One acidic residue, a glutamate, stands out in a helical patch made mostly of leucine, proline and neutral polar side chains. The patch belongs to a bacterial ribonuclease HI family protein, the target, and the binder is a nanobody. Both the structures and the shifts in binding described here are computed; nobody has measured them.

Target sequence: MVLFCDGASRGNPGPGAYGYVLYHNEEIVFEEGQCLGTVTNNTAEYQGLIKGLASALKHGATAITVKSDSELMVRQLNGIYKVKAPHIQLLFQEAKTLLREFKSIEILHIRREQNKKADALCNQALDKF
Starting binder: QVQLVESGGGLVQAGGSLRLSCTASGRISDDFIMAWFRQAPGKEREFLATVRWGSGSTYYMDSVKGRFTISRDKGKNTVYLQMDSLKPEDTAVYYCTALDLGPDNALYWGQGTQVTVSS

Predicted complex (target, then binder):
């Protein structure tokens, strides 16, 4: 399956939301956007990933391609950047725990214009806040 | 909304054991991740271990794997850290944390409890 995930905050920190879209063979399996209260951008991005991975497992995925427009999160997950903030350390570890449940994993950085649906889910959630 | 209170710290000889407790006030849902951190004087805060409140699934950093055991008791609203084979380098203030993965996405901290391991 292919997971597009995103997180946003209005301020850093500020009111935040996550969003994700889960695809199988180019068809939407599930999608969600939700408010997070006051968070940093990086926290929101990790929540989009975590919720999306949990959804993929619930829907029977054994292989996952993750697409995120957060270069910071992608580099952290790939071991290039160290995670120091306690909140992000816990989210990072949860993400890694979920990733281990897949037989095949690919984590890709994409441009924001390639992540429009996940971004829209974040903004729709924030607009209700 | 959630308060965490650690207890069980103290002075212990190297090679000894100590069990820390962290009791939560307030509701802990299955979406919470409970964790232990520590901070030695002049050092950065170190992540040690987690337990998922719902499933009881655990994770340990390599520095404590095999020596420390995290667990939780839902009935007592309490998380434990059993520390065995203690070394002087384990001397630190130990902090209990709770991460709510729900909509609030809140991270709660205890006040910390001192563990001192003498040689």
């Amino acid at each position: 399956m292919v997971l597009f995930c995103d997180g946003a905050s209005r301020g850093n920190p500020g009111p935040g939301a996550y969003g994700y879209v889960l695809y199988h063979n180019e068809e939407i399996v599930f999608e969600e956007g939700q408010c997070l209260g006051t968070v940093t951008n990086n926290t929101a991005e990790y929540q989009g990933l975590i919720k999306g991975l949990a959804s993929a497992l619930k829907h029977g995925a054994t292989a996952i391609t993750v697409k995120s427009d957060s270069e910071l999160m992608v580099r952290q997950l790939n071991g290039i950047y160290k995670v120091k903030a306690p909140h992000i350390q816990l989210l990072f570890q949860e993400a890694k725990t979920l990733l281990r449940e897949f037989k095949s994993i690919e984590i890709l950085h994409i441009r924001r214009e390639q992540n429009k649906k996940a971004d829209a889910l974040c903004n729709q959630a924030l607009d209700k806040f | 909304q959630v308060q965490l209170v650690e207890s069980g710290g103290g002075l212990v000889q190297a090679g000894g054991s100590l069990r820390l407790s962290c009791t939560a006030s307030g509701r802990i849902s299955d979406d919470f991740i409970m964790a232990w951190f520590r901070q030695a004087p002049g050092k950065e805060r170190e992540f040690l271990a987690t337990v998922r409140w719902g499933s009881g699934s655990t994770y340990y950093m390599d520095s404590v794997k095999g020596r420390f055991t995290i667990s939780r008791d839902k009935g007592k609203n309490t998380v434990y850290l059993q520390m065995d084979s203690l070394k002087p380098e384990d001397t630190a203030v130990y902090y209990c944390t709770a991460l709510d993965l729900g909509p609030d996405n809140a991270l709660y901290w205890g006040q910390g409890t001192q563990v001192t391991v003498s040689s």

Numbering runs sequentially along each chain. The glutamate is target E94. In the starting model, binder R52 forms a salt bridge with it, while I33 and L101 pack against it. Binder A35, F37 and F47 cover target L90, with F37, R45, L107 and W109 around P86. L99 reaches H87, L90 and L91, and Y59 lies on Q93. At the other edge, N105 packs on V39 and Q47 and hydrogen-bonds to Q47.

## Trial 1: A35L + L99E + G102H

Three binder mutations come together. A35 packs on target L90, L99 packs on H87, L90 and L91, and G102 only grazes L36 and Q47. The triple variant is expected to be a far weaker binder, so the starting design remains the best design so far. The model finds no reliable placement for the new side chains. One likely problem is E99, which brings a negative charge to a spot lined by leucines.

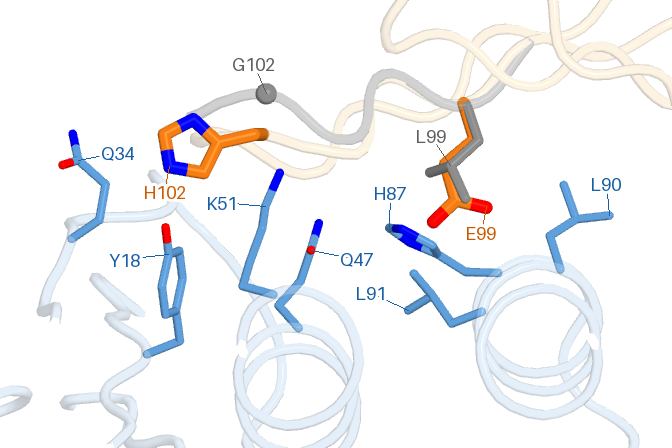
L99E and G102H laid onto the earlier pose, with old side chains gray, new ones orange and target residues, including Q47, H87, L90 and L91, blue. These views use one predicted model apiece and draw its polar contacts as dashes; some don't hold up in repeat predictions, and the text doesn't count them.

## Trial 2: Y59K + P103V + N105V

Y59 packs on target Q93, P103 lightly touches C35, L36 and G37, and N105 both packs on and hydrogen-bonds to Q47, with V39 alongside. With all three replaced, the design ranks far lower in predicted binding and is set aside. No dependable pose emerges. Valine's side chain cannot hydrogen-bond to Q47 as asparagine does, which may contribute.

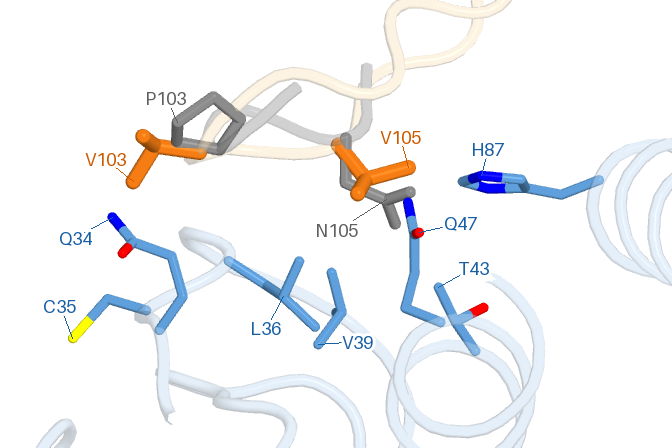
N105V and P103V laid onto the earlier pose, near target L36, V39 and Q47.

## Trial 3: R52Y + Y59R

This pair moves an arginine from position 52 to 59 and a tyrosine the other way. R52 holds the salt bridge with target E94, and Y59 packs on Q93. The computed result is a much weaker binder, and the starting design stays in place. Neither new residue has a trustworthy position. R59 gives up the aromatic ring that covered Q93, a plausible part of the loss.

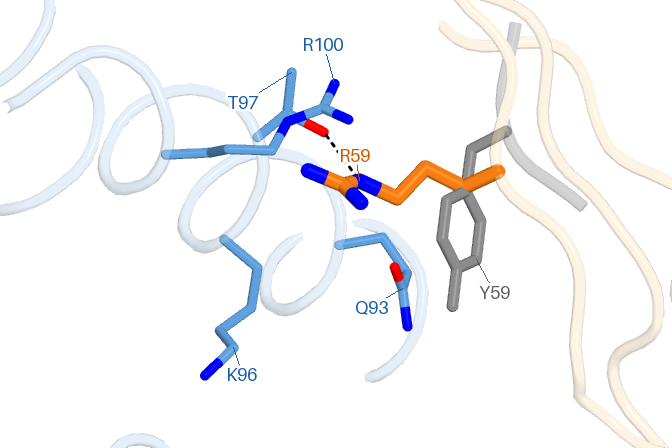
Y59R beside target Q93, K96, T97 and R100.

## Trial 4: R52N + N105S

R52 again starts from its salt bridge with target E94, and N105 from its packing on V39 and Q47 and its hydrogen bond to Q47. The double variant is expected to be a stronger binder and becomes the best design so far.

N52 hydrogen-bonds to E94 without carrying a charge. S105 keeps a hydrogen bond to Q47, packs on L36 and pairs with it backbone to backbone. Elsewhere, D31 gains a salt bridge with K51 and L101 packs on Q47, while L99 loses H87 and L107 loses P86. Serine is small yet still polar, which may be why it suits this edge; the two mutations' shares cannot be separated.

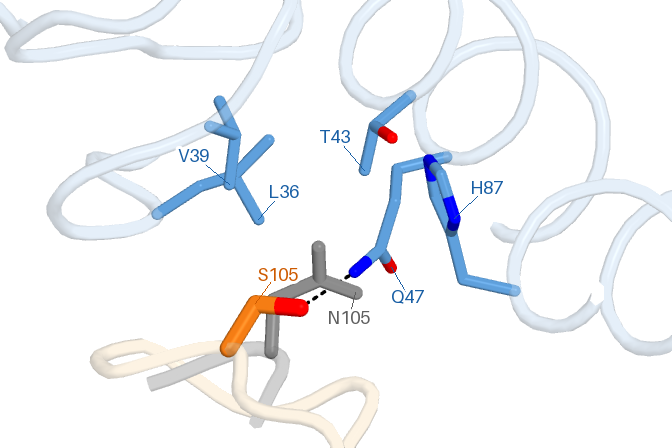
N105S near target L36, V39, T43, Q47 and H87.

## Trial 5: N52D + L101V

N52 now hydrogen-bonds to target E94. L101 packs on Q47 and makes a backbone hydrogen bond to K51. Changing both gives a variant predicted to bind far more weakly, so the trial 4 design is kept. The interface cannot be placed with confidence. D52 would set a negative charge near E94's own, and like charges repel, a probable handicap.

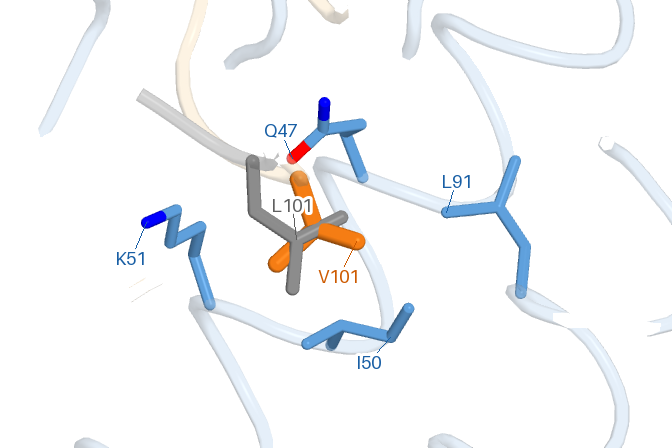
L101V laid onto the earlier pose, near target Q47, I50, K51 and L91.

## Trial 6: Y59Q + L101H

Y59 still packs on target Q93, and L101 still combines packing on Q47 with its backbone bond to K51. In the predictions this pair ranks far lower, and the best design so far does not change. Again there is no pose to rely on. Both mutations replace a large, mainly nonpolar surface with a more polar one, which could weaken the packing.

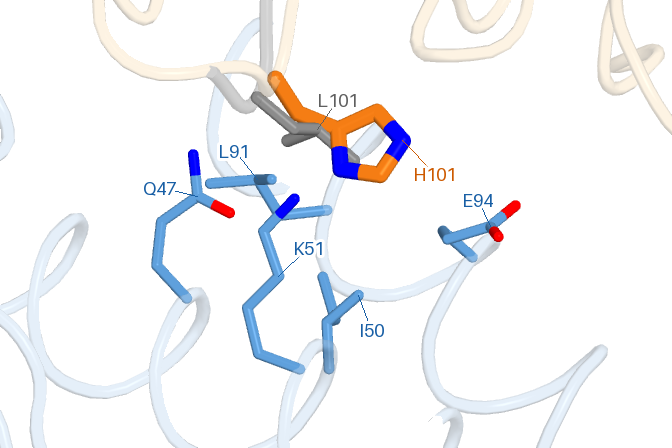
L101H near target Q47, I50, K51, L91 and E94.

## Trial 7: G54R + P103F + D104G

G54 has no steady contact with the target. P103 packs on Q34 and shares a backbone-to-backbone hydrogen bond with G37, and D104 lightly touches L36 and G37. Together the three mutations are expected to make a stronger binder, and this version is carried forward.

F103 packs on C35, L36, G37 and F129, and G104 pairs with L36 through its backbone. R54 still meets nothing steadily. L99 regains H87, S105 makes a backbone bond to H87 in place of its pairing with L36, L101 trades packing on Q47 for I50, and D31 loses K51. The broad aromatic face of F103 probably helps by covering more nonpolar surface.

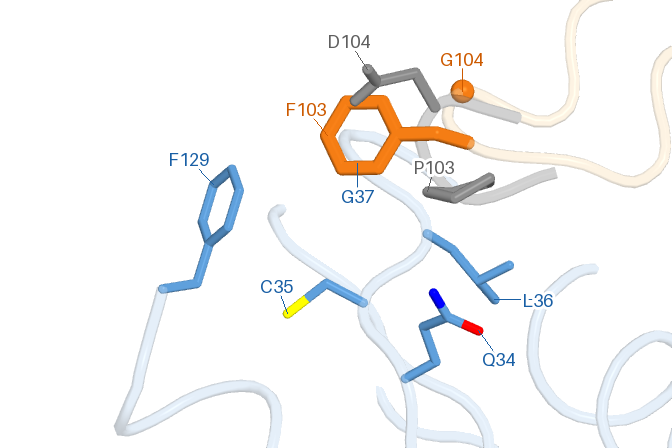
P103F and D104G against target Q34, C35, L36, G37 and F129.

## Trial 8: D100E + L101P + F103P

D100 grazes target Q47. L101 makes backbone hydrogen bonds to Q47 and K51 and packs on I50, and F103 covers C35, L36, G37 and F129. The triple variant is modelled as a far weaker binder, leaving the trial 7 design as the best so far. The contacts cannot be assigned with any confidence. P103 removes the aromatic ring from that nonpolar edge, a likely cost.

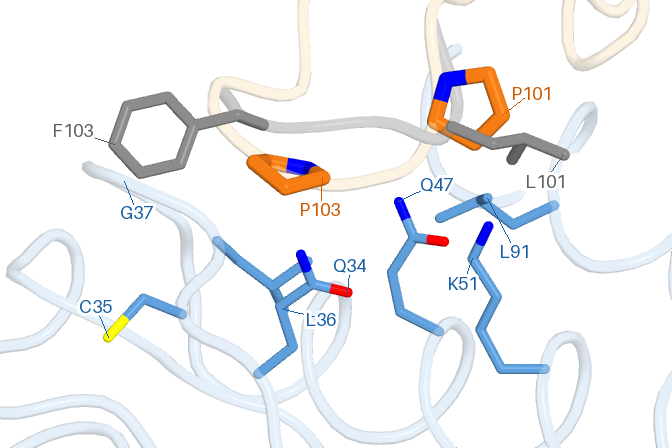
F103P and L101P near target C35, L36, G37, Q47 and K51.

## Trial 9: I33P + T97N

I33 packs on target E94, and T97 only brushes L90. The double variant ranks far lower in predicted binding and is not carried forward. Its pose is too uncertain to read contacts from. Proline is smaller and stiffer than isoleucine, which may disturb the packing on E94, though T97N could also matter.

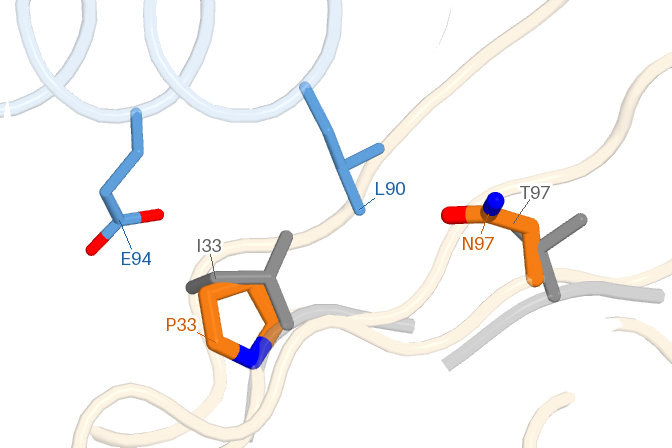
I33P and T97N near target L90 and E94.

## Trial 10: I28T + F32Y + A106K

None of the three original residues has a steady contact with the target. The variant is nevertheless expected to be a stronger binder, and it replaces the trial 7 version as the best design so far.

T28, Y32 and K106 do not touch the target steadily either. What changes is nearby: D31 recovers its salt bridge with K51, while L101 stops packing on I50. The contacts do not show how the three mutations produce the gain.

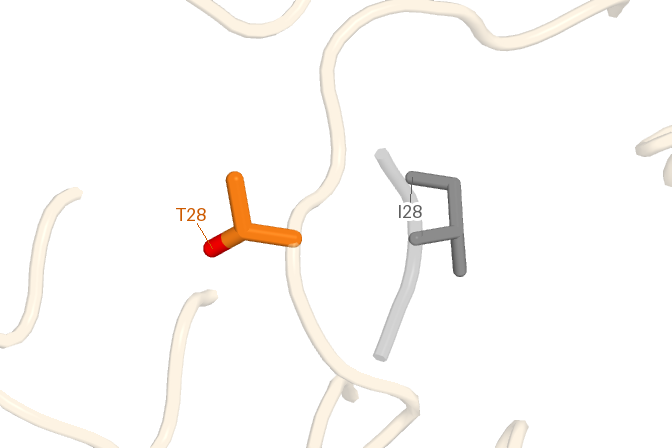
I28T, with the old binder laid onto the new pose; no target residue is close enough to be drawn.

## Trial 11: I33Y + F103D

I33 packs on target E94, and F103 spreads over C35, L36, G37 and F129. This pair is predicted to be a far weaker binder, and the trial 10 design stands.

Y33 does well locally, packing on L90 and E94 and hydrogen-bonding to E94. D103, however, has no steady contact, and the backbone bonds from L101 to K51 and from S105 to H87 disappear. A small charged side chain is a poor substitute for an aromatic ring on this nonpolar surface, which probably outweighs the gain at 33.

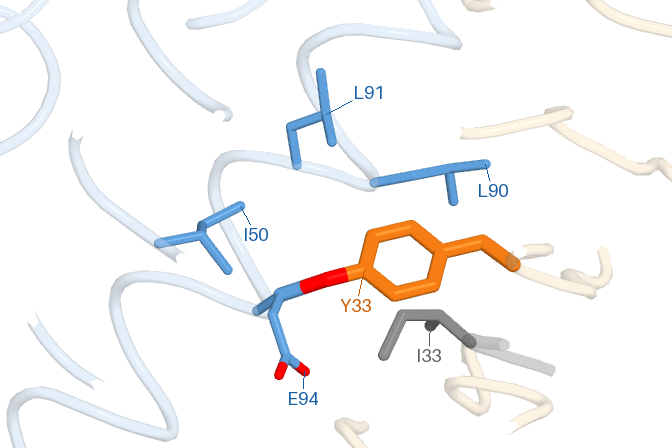
I33Y near target I50, L90, L91 and E94.

## Trial 12: G102S + G104S

G102 grazes target L36 and Q47, and G104 pairs backbone to backbone with L36. With serine at both positions, the design is expected to be a weaker binder, by a plain margin rather than a huge one, and is dropped.

S102 still only grazes L36 and Q47, now with K51. S104 loses the pairing and lightly touches L36, T38 and V39. L99 loses its packing on H87, and S105 its backbone bond there. Even serine's modest side chain may be too much bulk where glycine has none.

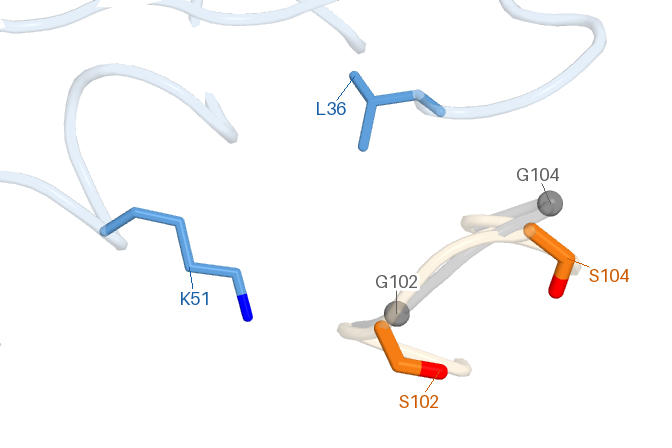
G104S and G102S near target L36 and K51.

## Trial 13: L99S + F103Y + G104N

L99 packs on target H87, L90 and L91, F103 on C35, L36, G37 and F129, and G104 keeps its backbone pairing with L36. Changing all three drops the predicted ranking sharply, so the trial 10 design remains.

S99 hydrogen-bonds to H87 but no longer packs on the leucines. Y103 and N104 make only light contact around L36 and G37. New contacts appear from F47 to Q89, D100 to Q47 and S105 to L36, while L101 loses its backbone bond to Q47 and S105 its bond to H87. Serine is too small and polar to replace leucine's nonpolar bulk, one plausible reason.

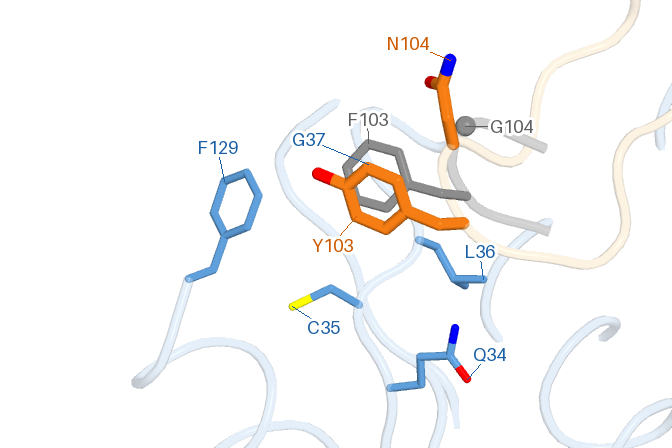
F103Y and G104N near target Q34, C35, L36, G37 and F129.

## Trial 14: L99Q + F103K + L107N

L99 and F103 begin with the same contacts as in trial 13, and L107 packs on target P86 and H87. The variant is computed to be a much weaker binder, and the best design so far is unchanged.

Q99 keeps L90 and L91 but loses H87, K103 touches its surroundings only lightly, and N107 keeps H87 but loses P86. D100 gains a backbone bond to Q47 and S105 packs on L36, but G104 loses its pairing with L36 and S105 its bond to H87. Three nonpolar side chains have become polar or charged, which probably weakens the packing.

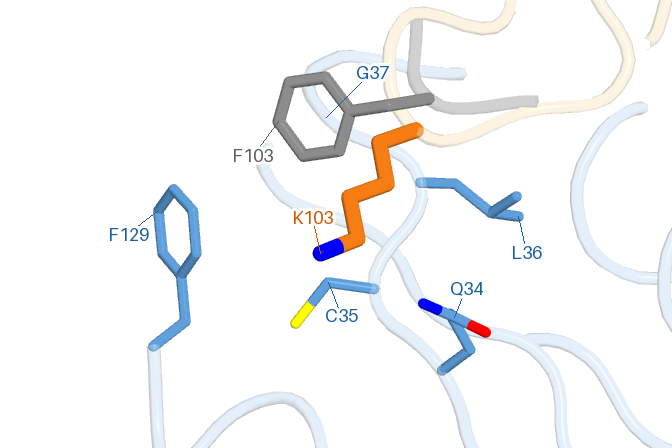
F103K near target Q34, C35, L36, G37 and F129.

## Trial 15: L101F + S105D

L101 makes backbone bonds to target Q47 and K51. S105 hydrogen-bonds to Q47 and, through its backbone, to H87. The pair is expected to be a far weaker binder, so the trial 10 design is retained.

Yet the new residues are busy. F101 packs on Q47, L91 and E94 and keeps the backbone bond to Q47. D105 packs on V39, T43 and H87, with hydrogen bonds to T43, H87 and the backbone of T40. The losses are D31's salt bridge with K51, L99's packing on H87 and F103's on C35. These contacts alone do not clearly explain so large a drop.

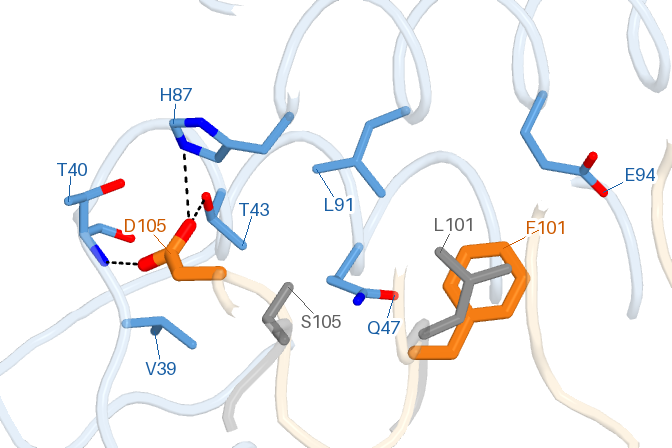
S105D and L101F, with the old binder laid onto the new pose, near target T43, Q47, H87, L91 and E94.

## What this target wants

The best design overall is the one from trial 10, predicted to bind far more strongly than the start. It carries I28T, F32Y, R52N, G54R, P103F, D104G, N105S and A106K.

Final binder: QVQLVESGGGLVQAGGSLRLSCTASGRTSDDYIMAWFRQAPGKEREFLATVNWRSGSTYYMDSVKGRFTISRDKGKNTVYLQMDSLKPEDTAVYYCTALDLGFGSKLYWGQGTQVTVSS

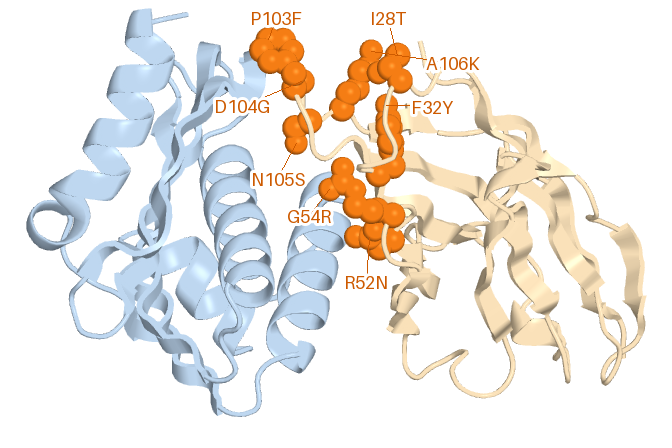
The whole final complex, with the target pale blue, the binder pale orange and the side chains that differ from the start as orange spheres.

The predictions favor a nonpolar center with small, polar contacts around it. Binder A35, F37, F47, L99, L107 and W109 cover target P86, H87, L90, L91 and Q93. Leucine looks best at 99: glutamate, serine and glutamine all appear in much weaker variants. Phenylalanine is favored at 103, over C35, L36, G37 and F129; proline, aspartate, tyrosine and lysine there all accompany large losses.

Next to it, glycine at 104 pairs with L36, and both serine and asparagine coincide with losing that bond. At 105, serine is favored, bonding to Q47 and H87, while valine and aspartate fare badly. Near E94, a neutral hydrogen-bonding asparagine at 52 is preferred to the original arginine, and an acid there looks unwise. Tyrosine at 59 and leucine at 101 are worth keeping, since every replacement tried comes with a large drop.

These lessons remain tentative, because every trial combines at least two mutations and none isolates a single one.